The target is the putative monooxygenase ydhR from Pseudonocardiaceae. Its binding site spans two helical stretches and an adjoining loop, and the binder is a nanobody with three variable loops, CDR1, CDR2 and CDR3.

Target sequence: MYALHITFTSSAPAEQTRDGAVAFAEALRTVPGFVAKTWLVNGSHHGGFYLFTDRAAAEAYRDGPLVDGLRRHPAFADLEVRGWDVDESLGALTHA

Starting nanobody: EVQLVESGGGLVQPGGSLTLSCAASGFNFLIYDMAWYRQAPGKKRELVAGITYLMYKEYMDSVKGRFTISRDNAKNSVYLQMNSLRAEDTAVYYCARVDSGNFYDQEYNHWGQGTLVTVSS

In silico complex, binder last:
Amino acid sequence: MYALHITFTSSAPAEQTRDGAVAFAEALRTVPGFVAKTWLVNGSHHGGFYLFTDRAAAEAYRDGPLVDGLRRHPAFADLEVRGWDVDESLGALTHA
Amino acid sequence: EVQLVESGGGLVQPGGSLTLSCAASGFNFLIYDMAWYRQAPGKKRELVAGITYLMYKEYMDSVKGRFTISRDNAKNSVYLQMNSLRAEDTAVYYCARVDSGNFYDQEYNHWGQGTLVTVSS
């Protein structure tokens, strides 16, 4: 598995972006190799931890239309993407 | 294979209302920005309203407050509610899938056939 950590800031109130977040979640479920997203929020800071089946799928998503849409959204700024290999053997020691 | 089928055009009196519909098929609707454009006789085709896959909406200045774009992702459909219609709104209205990420860059759009809206007494 391969992970992405994506963060950005939002200048719009959460209720103003809720329909967009739901639409984003629906679209995300169609992405090849997508496994899961942990949705993150702290004040105006938003983001997620994403899991993909492999690095190729994660990189295709990173460079694809959904992330491009986040970069172009007028209320969003400071988008950052970091990629990580998943240590599955250590992960097995900490998963419930 | 991409198909966009507009409907809802017609003749209407000034001050009247129309709803345009666009049924999309042949692509993953959930990940594309969509828009309505219009072209009056002898004029360039211009953006009327756009809606991103994140539900962000953009309108040309002359239609703000009168027109509303929406999308129904369950029905793969885009709508344009047009209220307080004026003679200057007379045009062929086109549904488009916007591939460039910029509503003002029409070069790579996929187009429907268009639907005629005539505003006249």

Residues are numbered sequentially along each chain, not by an antibody scheme. On the target, one helical stretch of the site runs from Asp19 to Thr30, the other runs from Pro65 to Arg72, and the loop supplies His73, Pro74 and Phe76. All structures and binding effects here are computed, and only experiments could confirm them. Each mutant is built on the running best, initially the starting nanobody, and compared with it.

What happens when N28H puts a histidine into the binder's CDR1? This substitution is predicted to impair binding. Asn28 hydrogen-bonds to the target's Thr30, and a bulkier ring may be unable to match that geometry. The mutant has no reliably modelled pose, so its own contacts are unknown.

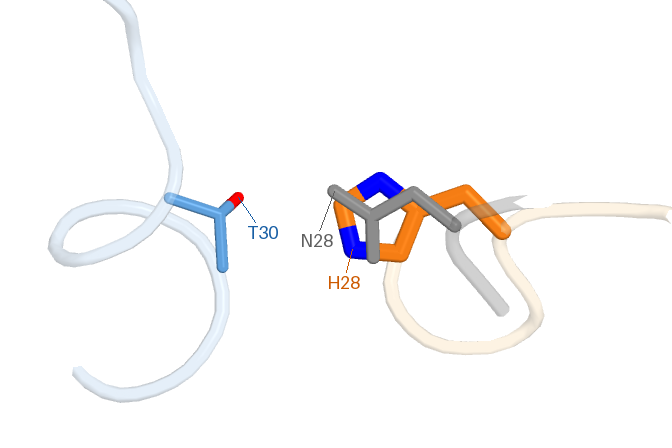
N28H beside the target's Thr30, with the old side chain in gray, the new one in orange and the target's residues in blue. Throughout, dashed lines are the polar contacts of just the one model drawn; some don't hold up in repeat predictions, and the text doesn't count them.

How does D33N, which removes a negative charge from CDR1, fare? Predicted binding is about the same, and Asp33 stays. The salt bridge to the target's Arg72 disappears, and Asn33 finds no lasting partner. Elsewhere, the binder's Met55 loses touch with the target's Gly20, while the binder's Asn73 gains a hydrogen bond to the target's Glu26, which may offset the losses.

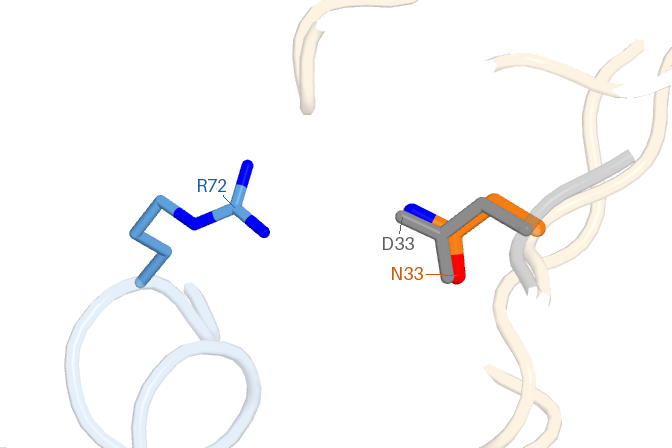
D33N shown with the target's Arg72.

What about N28R, with its long, positively charged side chain? It is predicted to impair binding. In place of the hydrogen bond from Asn28 to the target's Thr30, there is no dependable pose to inspect. Together with the histidine result, this suggests that a compact polar residue suits the position.

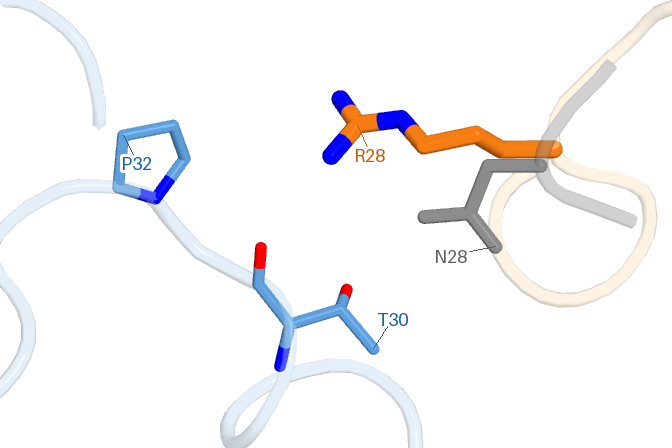
N28R shown with the target's Thr30 and Pro32.

In CDR2, what does Y56K do? The lysine is expected to impair binding. Tyr56 rests against the target's Pro74, a common pairing of aromatic and proline rings. The mutant cannot be placed with confidence, perhaps because a flexible, charged chain replaces that flat surface poorly.

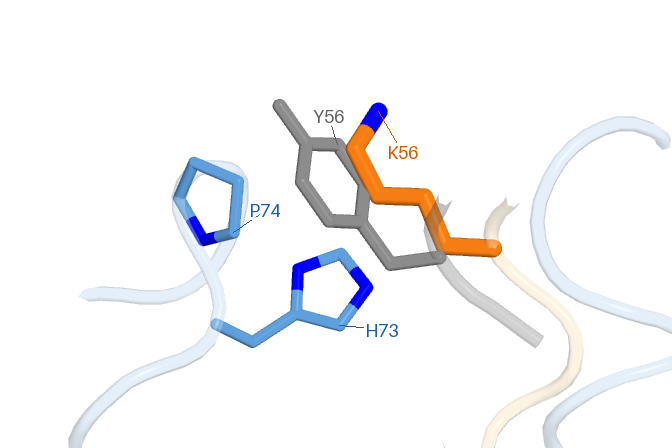
Y56K shown with the target's His73 and Pro74.

How does Y56R compare, given that arginine ends in a flat group? It too is predicted to impair binding. No trustworthy pose emerges to show a replacement for the tyrosine's contact with the target's Pro74. Flatness alone seems insufficient, and positive charge may be unwelcome beside this loop.

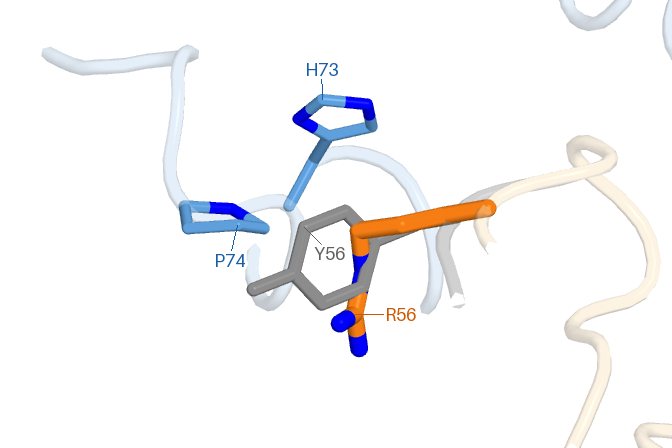
Y56R shown with the target's His73 and Pro74.

And what if Y56L places an uncharged, nonpolar side chain there? Computed binding is essentially unchanged, so the running best keeps Tyr56. Leucine preserves the contact with the target's Pro74 and adds its neighbour His73, although the binder's Tyr53 loses contact with the target's Phe24. In this setting, nonpolar packing appears able to stand in for the ring.

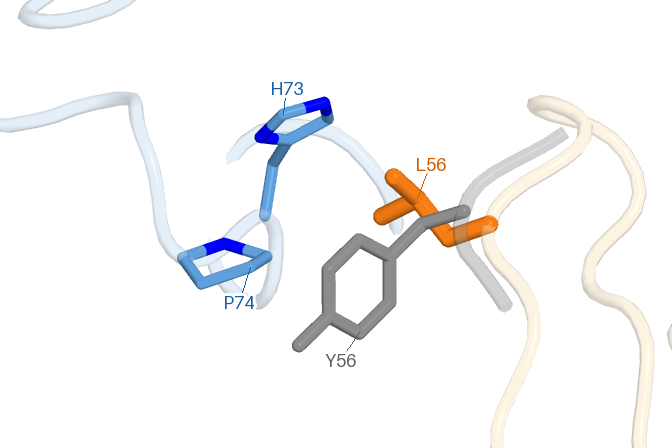
Y56L shown with the target's His73 and Pro74.

What follows when I31P introduces a proline into CDR1? Binding is predicted to stay about level, and the substitution is not kept. Ile31 packs against the target's Leu66, whereas proline only grazes Leu66 and Ala27. The binder's Asn28 gains packing against the target's Thr30, and the binder's Tyr53 loses its contact with the target's Gly69, so these shifts may balance.

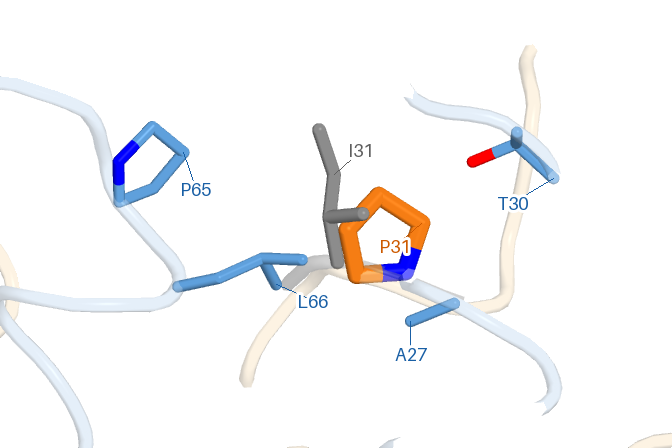
I31P shown with the target's Ala27, Thr30, Pro65 and Leu66.

What is the effect of M55V, which shortens a CDR2 side chain? It is predicted to impair binding. Met55 lies across the target's Asp19, Gly20 and Ala23, where the small glycine and alanine leave the helix surface accessible. The mutant's pose is uncertain, but valine may be too short, or branch too near its backbone, to cover that patch.

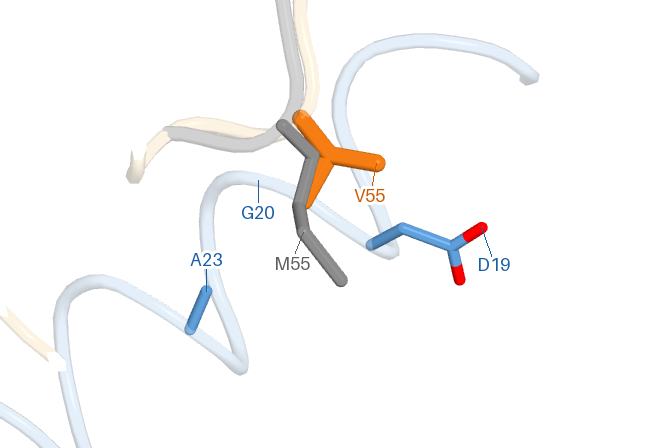
M55V shown with the target's Asp19, Gly20 and Ala23.

Does it matter if D33E lengthens the acidic side chain in CDR1? There is little predicted change, and Asp33 remains. Glutamate keeps the salt bridge to the target's Arg72. The binder's Tyr53 gains hydrogen bonds to the target backbone at Pro65 and Gly69 but stops packing against Phe24, a reminder that added hydrogen bonds need not bring a net gain.

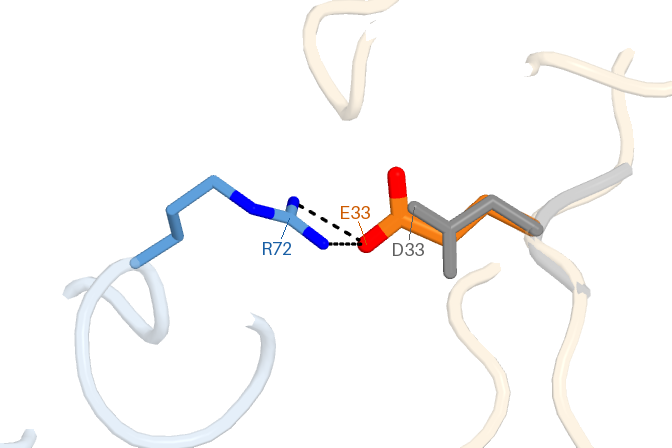
D33E shown with the target's Arg72.

What comes of I31A, which trims a CDR1 side chain to a methyl group? Modelled binding holds roughly steady, and the running best retains Ile31. Packing against the target's Leu66 gives way to glancing contact with Pro65 and Leu66. Since both alanine and proline are tolerated, the isoleucine probably contributes little in this design.

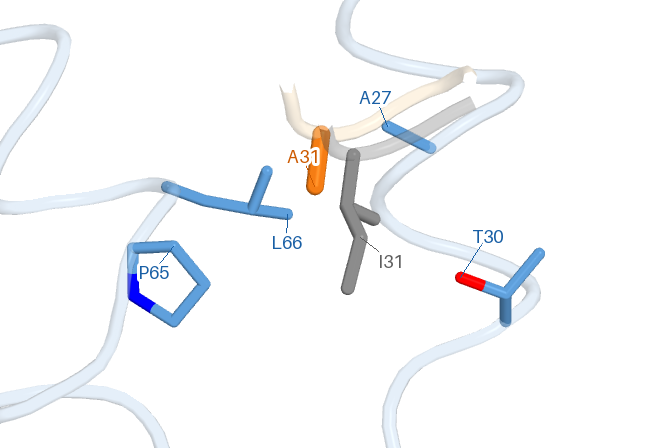
I31A shown with the target's Ala27, Thr30, Pro65 and Leu66.

How does the design respond to G101W in CDR3? The tryptophan is predicted to impair binding. Gly101 hydrogen-bonds through its backbone to the target's Arg72, and the mutant settles into no convincing pose. A large side chain may crowd the site or prevent a backbone shape that glycine adopts easily.

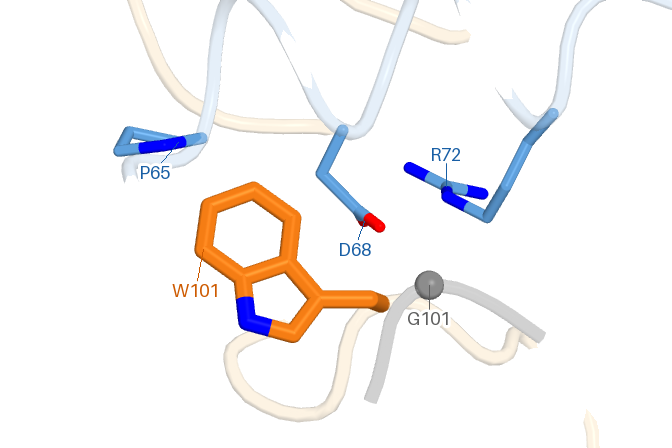
G101W shown with the target's Pro65, Asp68 and Arg72.

Back in CDR2, what does M55L bring? It is predicted to improve binding, and this mutant becomes the running best. Leucine touches the same target residues as methionine: Asp19, Gly20 and Ala23. The partners alone therefore do not explain the gain. Leucine is less flexible than methionine and reaches farther than valine, which may let it fit the patch at less cost.

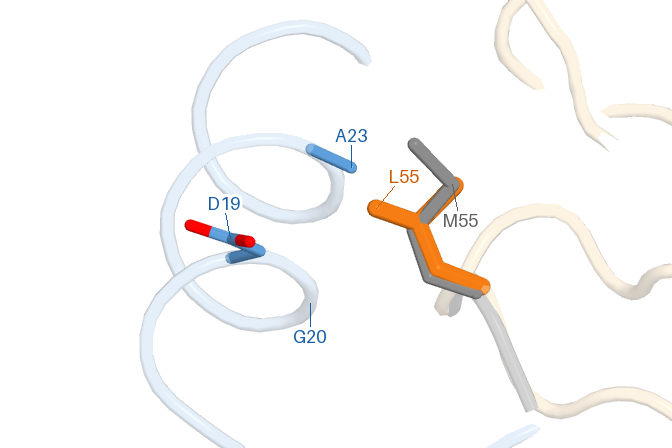
M55L shown with the target's Asp19, Gly20 and Ala23.

With Leu55 in place, what does N102S do in CDR3? This substitution is expected to improve binding and joins M55L in the running best. Neither asparagine nor serine makes a persistent contact with the target, so any explanation is indirect. An effect on the loop's shape is one possibility.

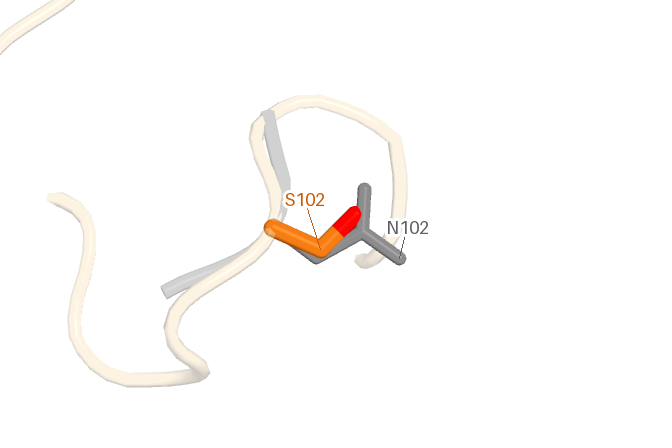
N102S, with no target residue close enough to be drawn.

What happens when G101Y sets a tyrosine next to that serine? It is predicted to impair binding severely. The running best keeps Gly101, whose backbone bonds to the target's Arg72, while the mutant lacks a credible pose. As with tryptophan, the likely problem is aromatic bulk or the loss of glycine's backbone freedom.

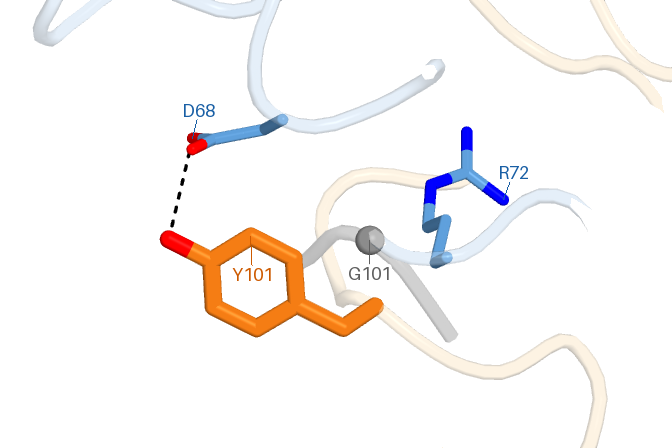
G101Y shown with the target's Asp68 and Arg72.

How does L54K, a lysine in CDR2, turn out? It is predicted to impair binding greatly. Leu54 sits against the target's Phe24 and His73. The mutant cannot be positioned reliably, but burying a charge in this largely nonpolar spot would plausibly be costly, since lysine must give up its surrounding water.

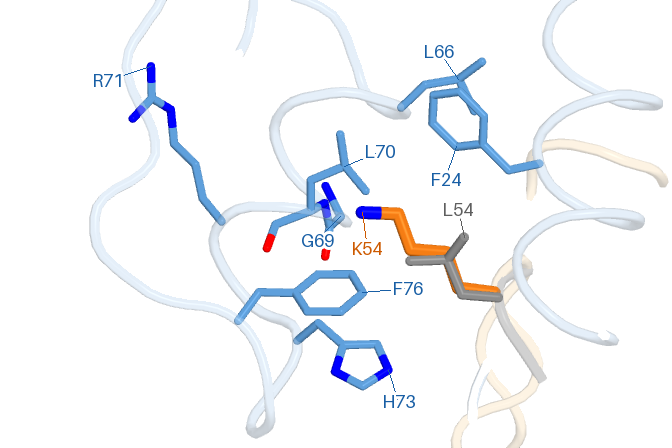
L54K laid onto the earlier design's pose, with target residues including Phe24, Leu66, Leu70, His73 and Phe76.

What if Y53L exchanges the neighbouring aromatic ring for leucine? This mutant is predicted to improve binding greatly and becomes the running best. Tyr53 packs against the target's Phe24 and Leu66 and hydrogen-bonds to the Leu66 backbone, whereas Leu53 keeps only the packing with Leu66. Meanwhile, the binder's Ile31 reaches the target's Pro65, and the binder's Leu54 regains a contact with the target's Leu70 seen in the starting design. The smaller side chain may let its neighbours settle more closely, outweighing the lost hydrogen bond.

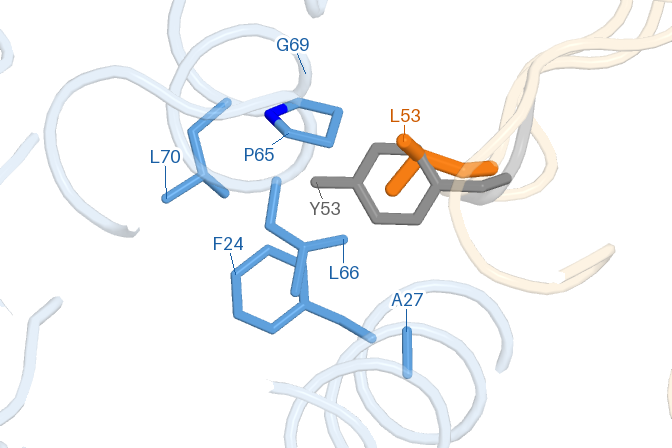
Y53L shown with the target's Phe24, Ala27, Pro65, Leu66, Gly69 and Leu70.

What results from L54I, which swaps a CDR2 leucine for its isomer? It is predicted to impair binding sharply, so Leu54 stays. Isoleucine still meets the target's Phe24 and His73 but trades Leu70 for Gly20, and the binder's Leu53 picks up the target's Pro65. Branching nearer the backbone may spoil the fit between the helices, suggesting that shape matters here as well as nonpolar character.

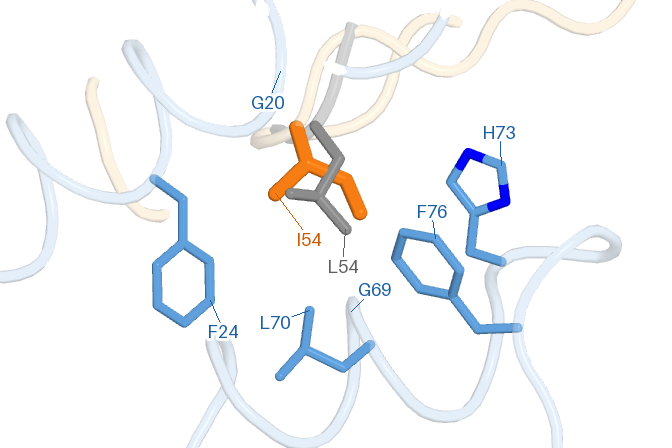
L54I shown with the target's Gly20, Phe24, Gly69, Leu70, His73 and Phe76.

How does Y56L fare now that Y53L, M55L and N102S are present? Here it is predicted to impair binding, and Tyr56 is retained. Both side chains contact the target's His73 and Pro74, so the partners do not account for the loss. Tyrosine now reaches His73 itself and may cover the loop more fully than leucine. A substitution that is neutral in one design can be costly in another.

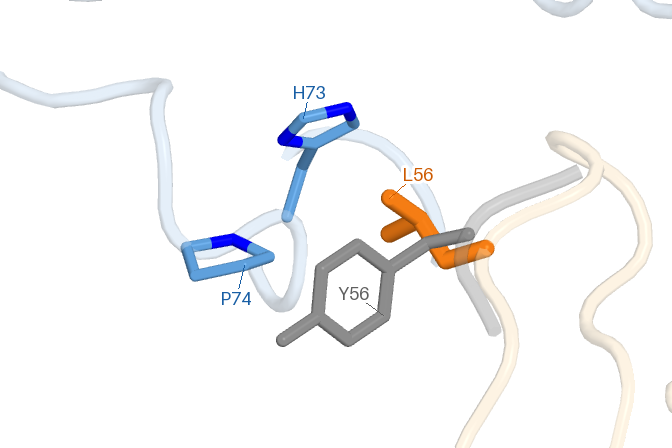
Y56L shown beside the target's His73 and Pro74.

The best design overall carries Y53L/M55L/N102S. It is predicted to bind far better than the starting nanobody, and its interface is modelled with confidence.

Final sequence: EVQLVESGGGLVQPGGSLTLSCAASGFNFLIYDMAWYRQAPGKKRELVAGITLLLYKEYMDSVKGRFTISRDNAKNSVYLQMNSLRAEDTAVYYCARVDSGSFYDQEYNHWGQGTLVTVSS

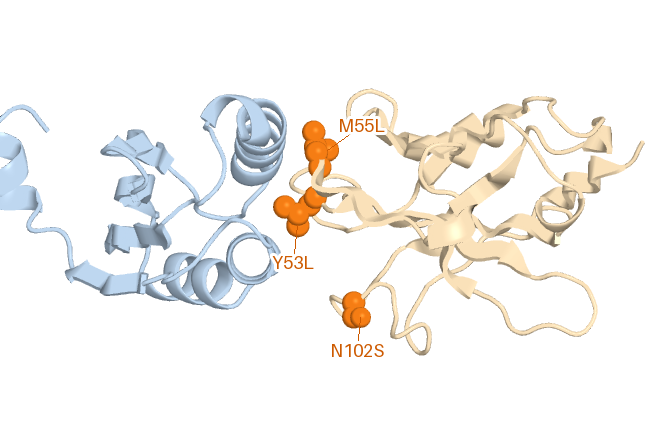
The whole final complex, with the target in pale blue, the binder in pale orange and the side chains that differ from the start as orange spheres.

For this target, the predictions favor a closely fitted, largely nonpolar CDR2. The binder's Leu53 rests on the target's Leu66, its Leu54 fits among the target's Phe24, Leu70 and His73, and its Leu55 covers the target's Asp19, Gly20 and Ala23. Alongside these leucines, tyrosine is preferred at binder position 56, against the target's His73 and Pro74.

Around that core, the predictions favor the binder's compact Asn28 facing the target's Thr30, with glycine at 101 and serine at 102 in CDR3, although neither CDR3 residue shows a steady target contact in the final model. Binder positions 31 and 33 are more forgiving, at least in the starting design, where even the salt bridge to the target's Arg72 is dispensable. The choices to avoid, on these predictions, are histidine or arginine at binder position 28, positive charge at 54 or 56, branching close to the backbone at 54 or 55, and aromatic bulk at 101.